User: One glutamate on a helix of the response regulator ArlR, from Fusobacteriia, meets two arginines and a leucine of my 63-residue minibinder. What surrounds it?

Target: MKVLVVEDDLEIQALINYYFTKEGYKVTVASDGLEGLKYLKKDKHELIILDLMLPNLDGINFTKIVKEMEDEYGTPYIVMLTAKTEVEDVLKGLEIGADDYMKKPFDPRELLLRGKKLLNQQEKNKKIRNRFLDLEIDEDKHLVTNNGEEVELSKKEYDLLLLLVKNKGIVVSREKILDKVWGSNYYSGDRTVDVYISKLREKIPFLTECIKTVKGVGYRLEEKR

Starting binder: MSEEELFKKLIEIIKKFKEESKGGDSEENKRIQAVLIKLFIFVLEHTKDRRAARRMFRIILNI

Predicted complex (target, then binder):
């Protein structure tokens, strides 16, 4: 699991790097928010330790970007480091998307425990979200199995299936599918989605009964009833 | 003019500005990029076309 530390203070960087590396995490260190965004684009990270007071791109704006651009940066947990102690400042940080905060000065052992707790939750949620009936998706291996047997999917087919499984029971609009699977650089029409839904049904036949077309809106993966 | 056409024009202006600023030191380029990102956040908070705004952001980061 990878941890990104965004902190301009070199002593704090080194302290956090030491404690997390000692526990077996891969730690990336950025001295400002722009560096942090570059590292997140290069590799997804599961946890960010983020100082709010950063040069160039501050922690508040950094968080807004990461939360808006999930396809570029993933969905890491964010722990904010702050000297701000007022309740309203803490609530504002949590409202924009932080998962936890720590006041400066902080105990690095407490920070480590809070980070571990969040990362443990992420692994649990990922395992639950990536299953549907006998279908399992291993994101780390880019591997899909149906009843233990590997299913070969193209990249778009894999990305579409993963999106549906992560949102099982919820309607995913054709627009959201296009945005998440083809990205914002793609001006494909809604028929592209329909073609790929049909391809999934062909390769995984039980999905014919489980992928429901919501006419005029999109698709929903649900158990047959 | 649609928001999509407006974003295309803004992107062209940002690209031209960044090209004319080429050759500056890396700290100046960081400041310019940070200003452009703050502009993106403002646009994002006021637009209904988030897909187009995200395209603008990617261009800002990759130029």
């Amino acid at each position: 699991m990878k941890v990104l530390v965004v902190e301009d203070d070199l002593e704090i960087q080194a302290l956090i790097n030491y404690y997390f590396t000692k526990e077996g995490y891969k730690v990336t260190v950025a001295s400002d928010g722009l560096e942090g965004l570059k590292y997140l684009k290069k590799d997804k990270h599961e946890l960010i330790i983020l100082d709010l007071m950063l040069p160039n791109l501050d922690g508040i704006n950094f968080t807004k970007i990461v939360k808006e651009m999930e396809d570029e940066y993933g969905t890491p947990y964010i722990v904010m480091l702050t000297a701000k102690t007022e309740v309203e400042d803490v609530l504002k940080g949590l409202e924009i998307g932080a998962d936890d905060y720590m006041k400066k000065p902080f105990d690095p052992r407490e920070l480590l425990l809070r980070g571990k707790k969040l990362l443990n939750q992420q692994e649990k949620n990922k395992k639950i979200r990536n299953r549907f009936l006998d279908l399992e998706i291993d994101e780390d291996k880019h591997l899909v199995t149906n009843n233990g047997e590997e299913v070969e999917l193209s990249k778009k087919e894999y990305d579409l299936l993963l999106l549906l499984v992560k949102n099982k029971g919820i309607v995913v609009s054709r627009e959201k599918i296009l945005d998440k699977v083809w990205g914002s650089n793609y001006y494909s029409g809604d028929r592209t989605v329909d073609v790929y839904i049909s391809k999934l049904r062909e390769k995984i036949p039980f999905l014919t009964e489980c992928i429901k077309t919501v006419k005029g809106v999109g698709y929903r993966l649900e158990e047959k009833r | 003019m649609s928001e999509e056409e407006l974003f295309k024009k803004l992107i062209e202006i940002i690209k031209k500005f960044k090209e004319e600023s080429k050759g500056g030191d890396s700290e100046e380029n960081k400041r310019i990029q940070a200003v452009l990102i703050k502009l993106f956040i403002f646009v994002l908070e006021h637009t209904k076309d988030r897909r187009a705004a995200r395209r603008m952001f990617r261009i800002i980061l990759n130029i």

Advisor: That is the target's Glu68. Beside it, Ile65, Met69 and Tyr73 form a hydrophobic patch, and the binder covers this area with its second and third helices. All the structures and outcomes here are computed predictions, with no experiment behind them. Each mutant is compared with the incumbent, the best design so far.

User: The binder's Lys30, on helix 2, forms a salt bridge with target Asp32 and rests against target Leu34. Does Lys30Tyr weaken or strengthen binding?

Advisor: Neither; predicted binding is steady, and the starting design stays. The tyrosine hydrogen-bonds to the target's Asp32 and Glu35 backbone and still touches Leu34, which may offset the lost charge pair.

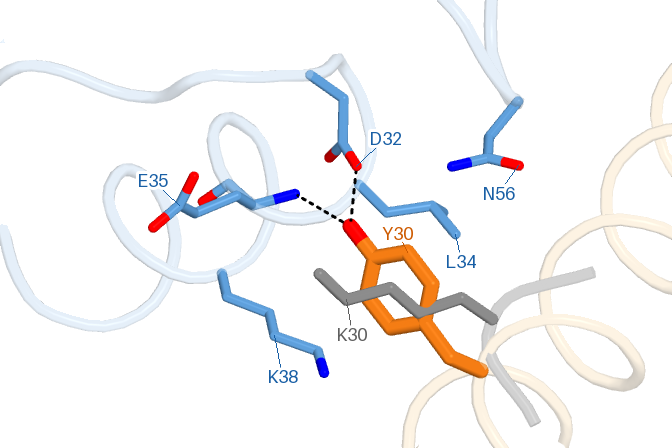
Lys30Tyr near target Asp32, Leu34 and Glu35, with the old side chain gray, the new one orange and target residues blue. Here and below, any dashes link polar atoms that lie close in one sampled model; the discussion ignores those that don't recur across predictions.

User: Ala34, on binder helix 2, touches target Asn56. I'm deciding whether to order Ala34Leu. Does it bind better or worse than the incumbent?

Advisor: Better; predicted binding improves, and this mutant becomes the incumbent. The leucine keeps the Asn56 contact and also reaches the target's Leu34 and Leu57. Covering those nonpolar side chains probably outweighs the contacts lost elsewhere, between binder Ile37 and target Ile65 and between binder Asn62 and target Lys41.

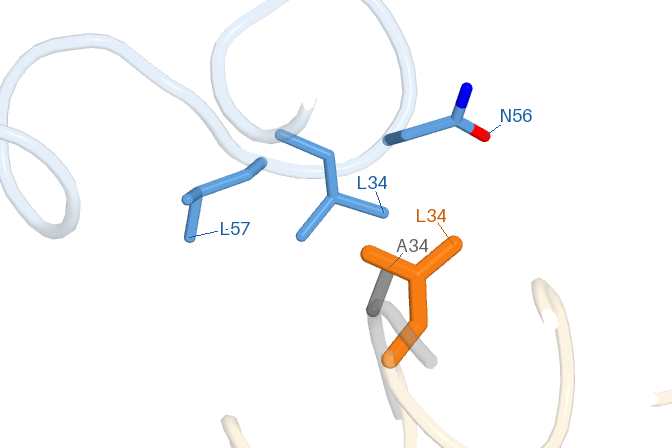
Ala34Leu with target Leu34, Asn56 and Leu57.

User: Binder Ile41, on helix 2, lies against target Asn61 and Ile65, while the terminal Ile63 has no stable partner. Hypothetically, would Ile41Val/Ile63Val make binding worse or better?

Advisor: Neither better nor worse in the model, so both isoleucines stay. Val41 touches the same residues and Val63 remains free. A slightly smaller branched side chain seems to suffice at 41.

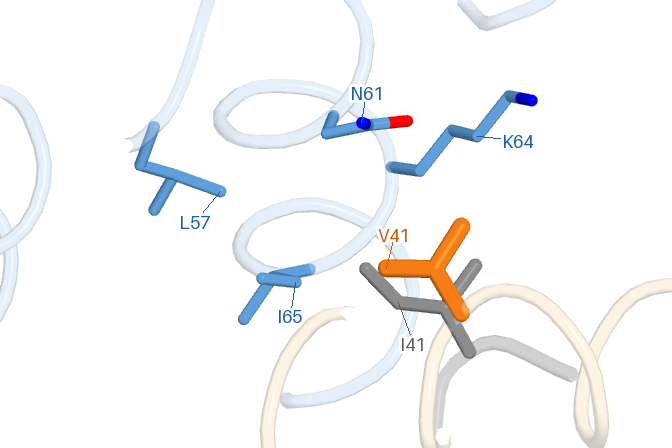
Ile41Val with target Leu57, Asn61, Lys64 and Ile65.

User: On binder helix 3, Arg50 pairs with target Glu68, and Leu61 only grazes target Lys41 and Tyr73. Would Arg50Tyr/Leu61Gln hurt how the binder sticks?

Advisor: Yes, it's predicted to hurt badly, and the incumbent stands. The mutant cannot be placed reliably on the target, so its contacts are unknown. Losing a salt bridge to Glu68 is a plausible cause, but so is making position 61 polar, and the two effects cannot be separated.

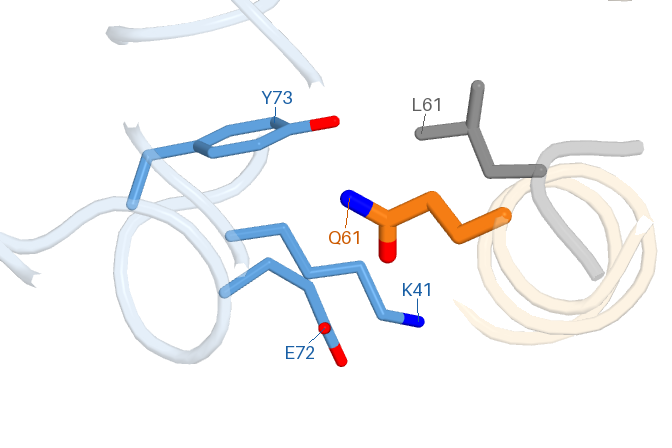
Leu61Gln, laid onto the incumbent's pose, with target Lys41, Glu72 and Tyr73.

User: Back to binder Lys30, against target Asp32 and Leu34. Does Lys30Arg weaken or strengthen binding?

Advisor: Neither; modelled binding holds steady, and lysine stays. Arginine preserves both the salt bridge and the packing. It also comes near the target's Lys38, whose like charge might cancel any benefit.

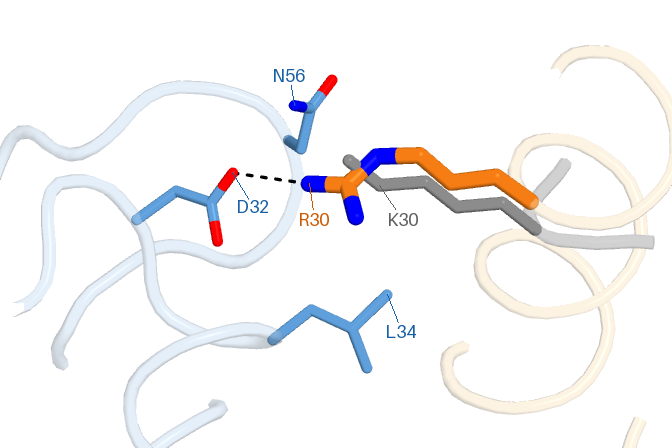
Lys30Arg with target Asp32, Leu34 and Asn56.

User: Arg54, on binder helix 3, lies across target Glu68 and Met69 and forms salt bridges with Glu68 and Asp179. If I order Arg54Ile, should I expect better or worse binding than the incumbent's?

Advisor: Far worse; predicted binding drops sharply, and arginine stays. No dependable bound arrangement emerges. This single mutation isolates the position: a short, uncharged isoleucine presumably cannot link the two acidic residues, and leaves their charges less well compensated.

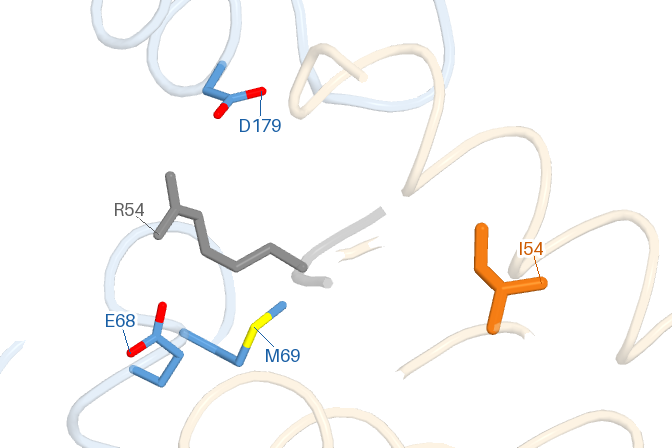
Arg54Ile, laid onto the incumbent's pose, with target Glu68, Met69 and Asp179.

User: Binder Phe57, also on helix 3, sits on target Ile65, Met69 and Tyr73, and Leu61 brushes target Lys41 and Tyr73. Hypothetically, would Phe57Leu/Leu61Pro make binding worse or better?

Advisor: Worse, by the prediction, so neither is kept. The new leucine holds Ile65 and Met69 but misses Tyr73, and the proline has no lasting contact, although the binder's Ile63 backbone gains a hydrogen bond to target Lys41. The smaller side chain may underfill the patch, and proline may disturb the end of the helix. Either could explain the loss.

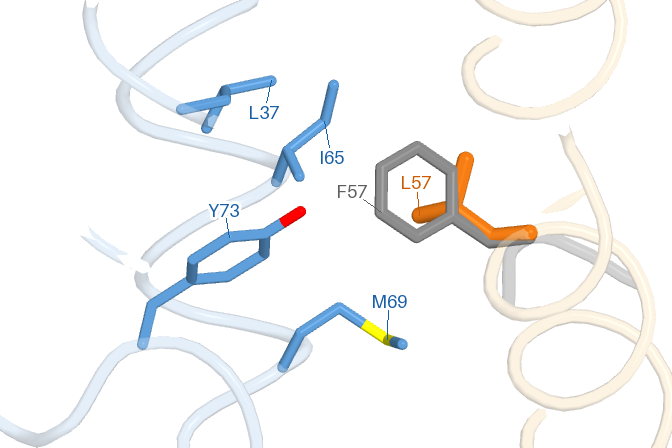
Phe57Leu with target Leu37, Ile65, Met69 and Tyr73.

User: In the incumbent, Arg51 on helix 3 makes a salt bridge with target Glu175. Would Arg51Ile hurt binding?

Advisor: No, the model shows no real effect, and the incumbent stays. Isoleucine leans on target Glu175 and Asp179. Meanwhile binder Arg55 hydrogen-bonds to target Tyr186, and binder Arg58 pairs with Asp179, so neighbouring arginines may cover for the missing one.

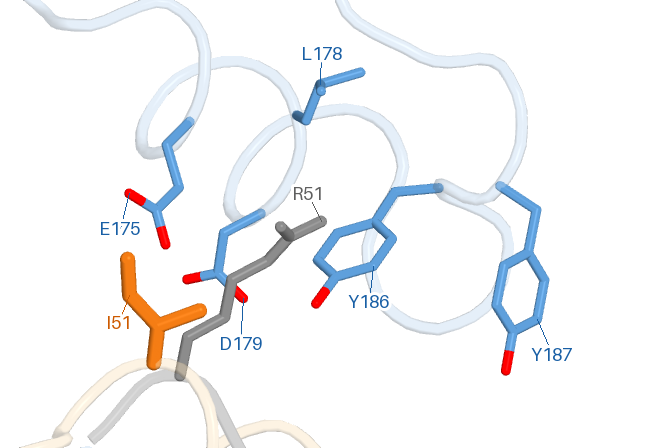
Arg51Ile with target Glu175, Asp179 and Tyr186.

User: His46, on binder helix 2, has no consistent contact with the target. Does His46Arg weaken or strengthen binding?

Advisor: Neither; it's computed to be steady, and histidine stays. Arginine finds no partner either, which is probably why the added charge matters little.

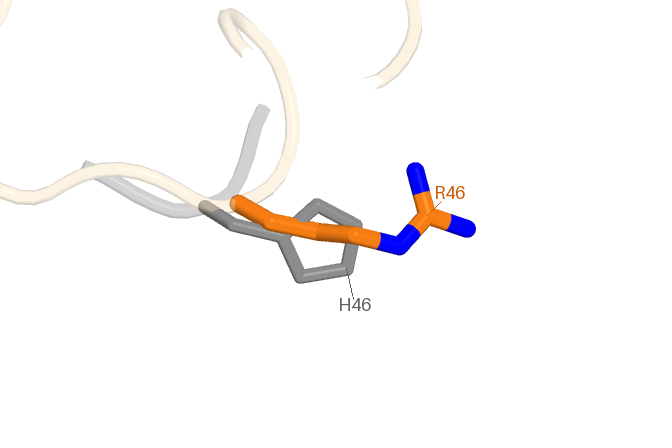
His46Arg, with no target residue close enough to draw.

User: Binder Glu45, on helix 2, pairs with target Lys64, and Arg54 bridges target Glu68 and Asp179 while touching Met69. I'm weighing an order of Glu45Leu/Arg54Lys. Does it bind better or worse than the incumbent?

Advisor: Much worse; expected binding falls steeply, and the mutant is dropped. Its position on the target is too uncertain to read contacts from. Lysine keeps the charge but lacks arginine's broad guanidinium group, so it may fail to span both acids. That fits the Arg54Ile result, but losing the Glu45 salt bridge could also be responsible.

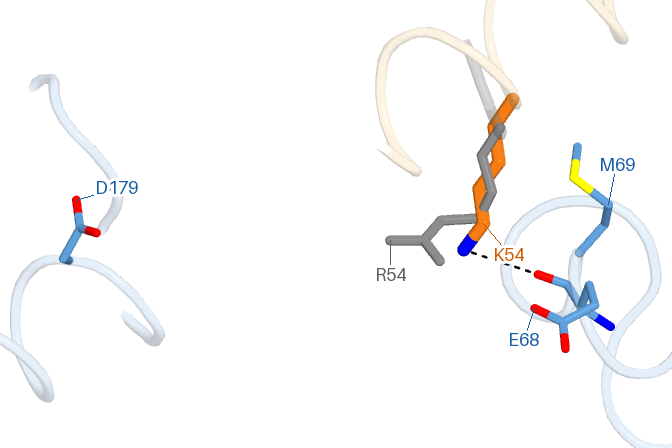
Arg54Lys with target Glu68, Met69 and Asp179.

User: The binder's own Lys38, on helix 2, scarcely reaches target Asn56, and Leu61 still skims target Lys41 and Tyr73. Hypothetically, would Lys38Tyr/Leu61Met make binding worse or better?

Advisor: Better in the model, so both join Ala34Leu in the incumbent. Tyr38 hydrogen-bonds to the backbone of target Asn56 and lies against target Leu57 and Asn61, while Met61 reaches target Leu37. Both mutations turn a marginal contact into a fuller one, a likely source of the gain, though neither can be credited alone.

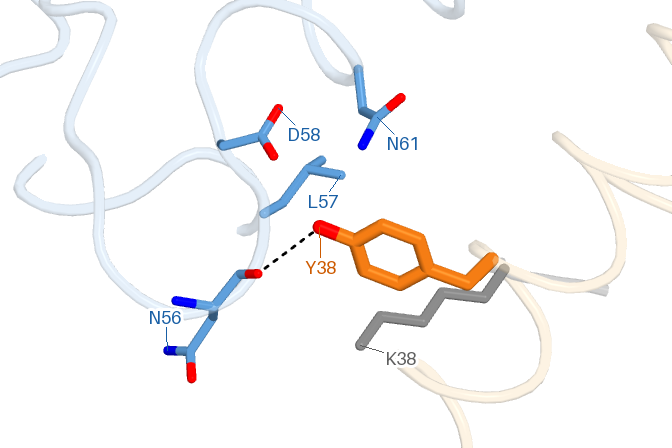
Lys38Tyr with target Asn56, Leu57, Asp58 and Asn61.

User: On binder helix 2, Phe40 now touches target Ile65, and Ile41 touches Asn61 and Ile65. Would Phe40Trp/Ile41Leu hurt how it sticks?

Advisor: No, the prediction is little real change, and neither is carried forward. Trp40 meets target Glu68 and Met69 instead, Leu41 keeps only Asn61, and the salt bridge from binder Glu45 to target Lys64 disappears. Gains and losses may roughly balance.

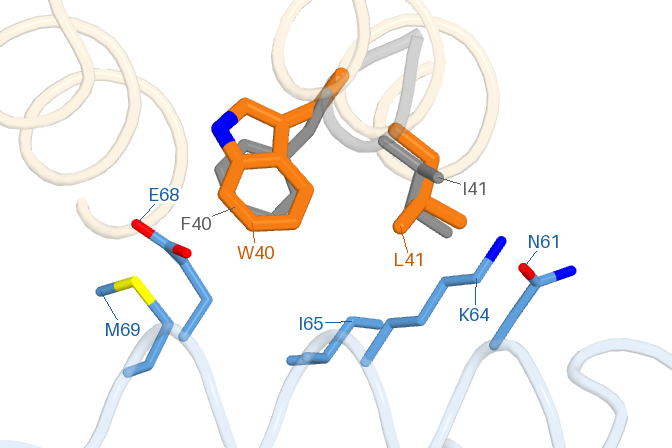
Phe40Trp/Ile41Leu with target Asn61, Lys64, Ile65, Glu68 and Met69.

User: Binder Lys30 still meets target Asp32 and Leu34. On this newer incumbent, does Lys30Arg weaken or strengthen binding?

Advisor: Neither; predicted binding is again steady, so lysine remains. Arginine makes the same contacts and again approaches target Lys38. The two positive side chains appear interchangeable here.

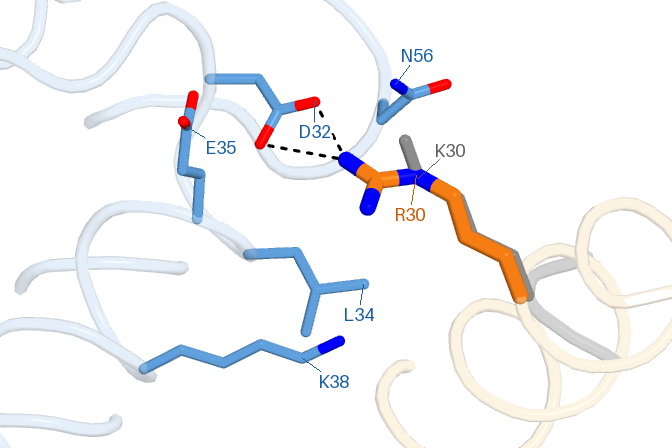
Lys30Arg with target Asp32, Leu34 and Lys38.

User: Arg58, on binder helix 3, rests on target Met69 and Glu72 and forms a salt bridge with the latter. Before I order Arg58Lys, does it bind better or worse than the incumbent?

Advisor: Neither, it's predicted to be about the same, and arginine stays. Lysine touches the same residues but moves its salt bridge to target Asp71. With adjacent acids on offer, either positive side chain can apparently find a partner.

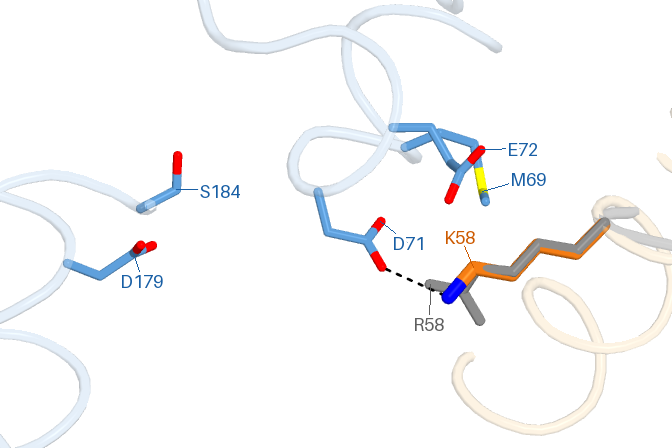
Arg58Lys with target Met69, Asp71 and Glu72.

User: Neither Phe17 on binder helix 1 nor Ile59 on helix 3 keeps contact with the target. Hypothetically, would Phe17Ile/Ile59Val make binding worse or better?

Advisor: Better, as computed, and this mutant becomes the incumbent. Neither new residue engages the target, so their own contacts don't explain it. Elsewhere, binder Arg54 regains a salt bridge to target Asp179 that the previous incumbent lacks, and binder Ile63 settles against target Lys41 and Glu72. A small shift in how the binder's helices pack is possible, but that is a guess.

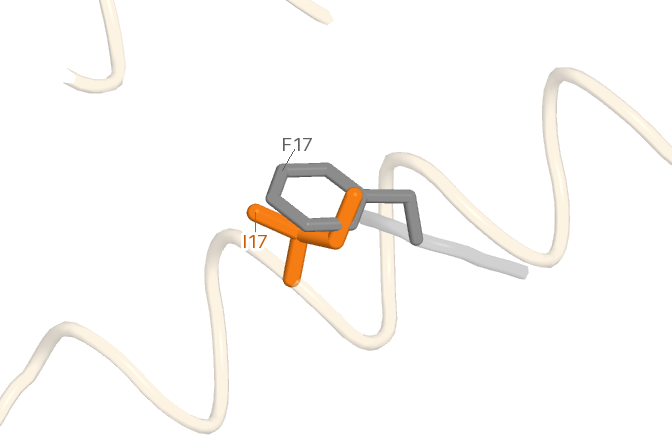
Phe17Ile, with no target residue near enough to show.

User: Binder Leu44, on helix 2, presses against target Glu68, and Phe57 covers target Ile65, Met69 and Tyr73. Would Leu44His/Phe57Glu hurt binding?

Advisor: Yes, it's predicted to hurt severely, and the incumbent holds. The model finds no trustworthy placement for this mutant. Glutamate would put a negative charge on a hydrophobic patch bordered by acids, which is probably costly, although the more polar histidine at 44 may contribute.

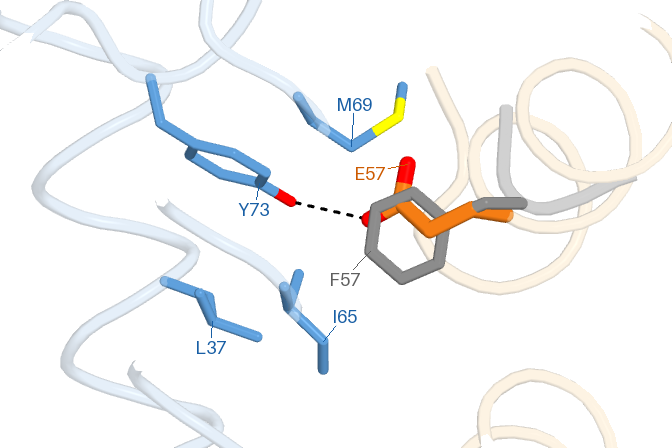
Phe57Glu with target Leu37, Ile65, Met69 and Tyr73.

User: Which design comes out best overall?

Advisor: The one carrying Phe17Ile/Ala34Leu/Lys38Tyr/Ile59Val/Leu61Met. It is predicted to bind far better than the start, with a confidently modelled interface.

Final binder: MSEEELFKKLIEIIKKIKEESKGGDSEENKRIQLVLIYLFIFVLEHTKDRRAARRMFRVIMNI

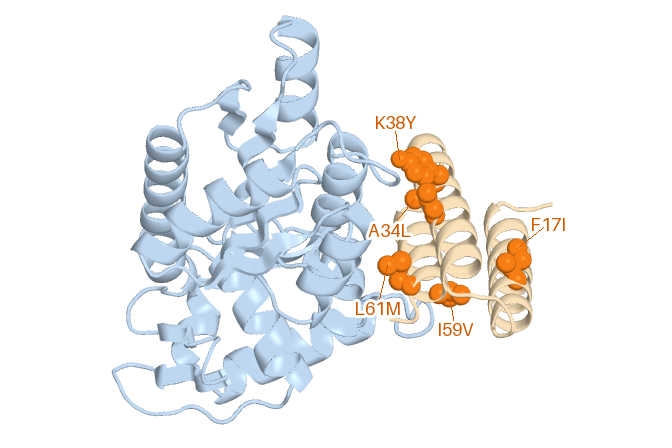
The final complex, with the target pale blue, the binder pale orange and side chains that differ from the start as orange spheres.

User: So what does this target want from a binder?

Advisor: The predictions favor hydrophobic packing flanked by positive charges. On binder helix 3, that means arginine at 54, spanning target Glu68 and Asp179, and a large nonpolar residue like Phe57 over target Ile65, Met69 and Tyr73. Binder Arg50 and Leu44 also meet Glu68 and look worth keeping, though the evidence for them and for Phe57 comes from paired mutations.

On helix 2, they favor leucine over alanine at 34 and, as part of a pair with Met61, tyrosine at 38. Both positions engage the target's loop at Asn56 and Leu57, and these tyrosine contacts persist in the final model, whereas the methionine's does not. Binder positions 30, 40, 41, 46, 51 and 58 tolerate the substitutions tried without a clear gain, while changes away from the interface can still help.

The predictions argue against replacing Arg54 and, less certainly, against removing the charge at 50, shrinking or charging Phe57, or putting proline or glutamine at 61.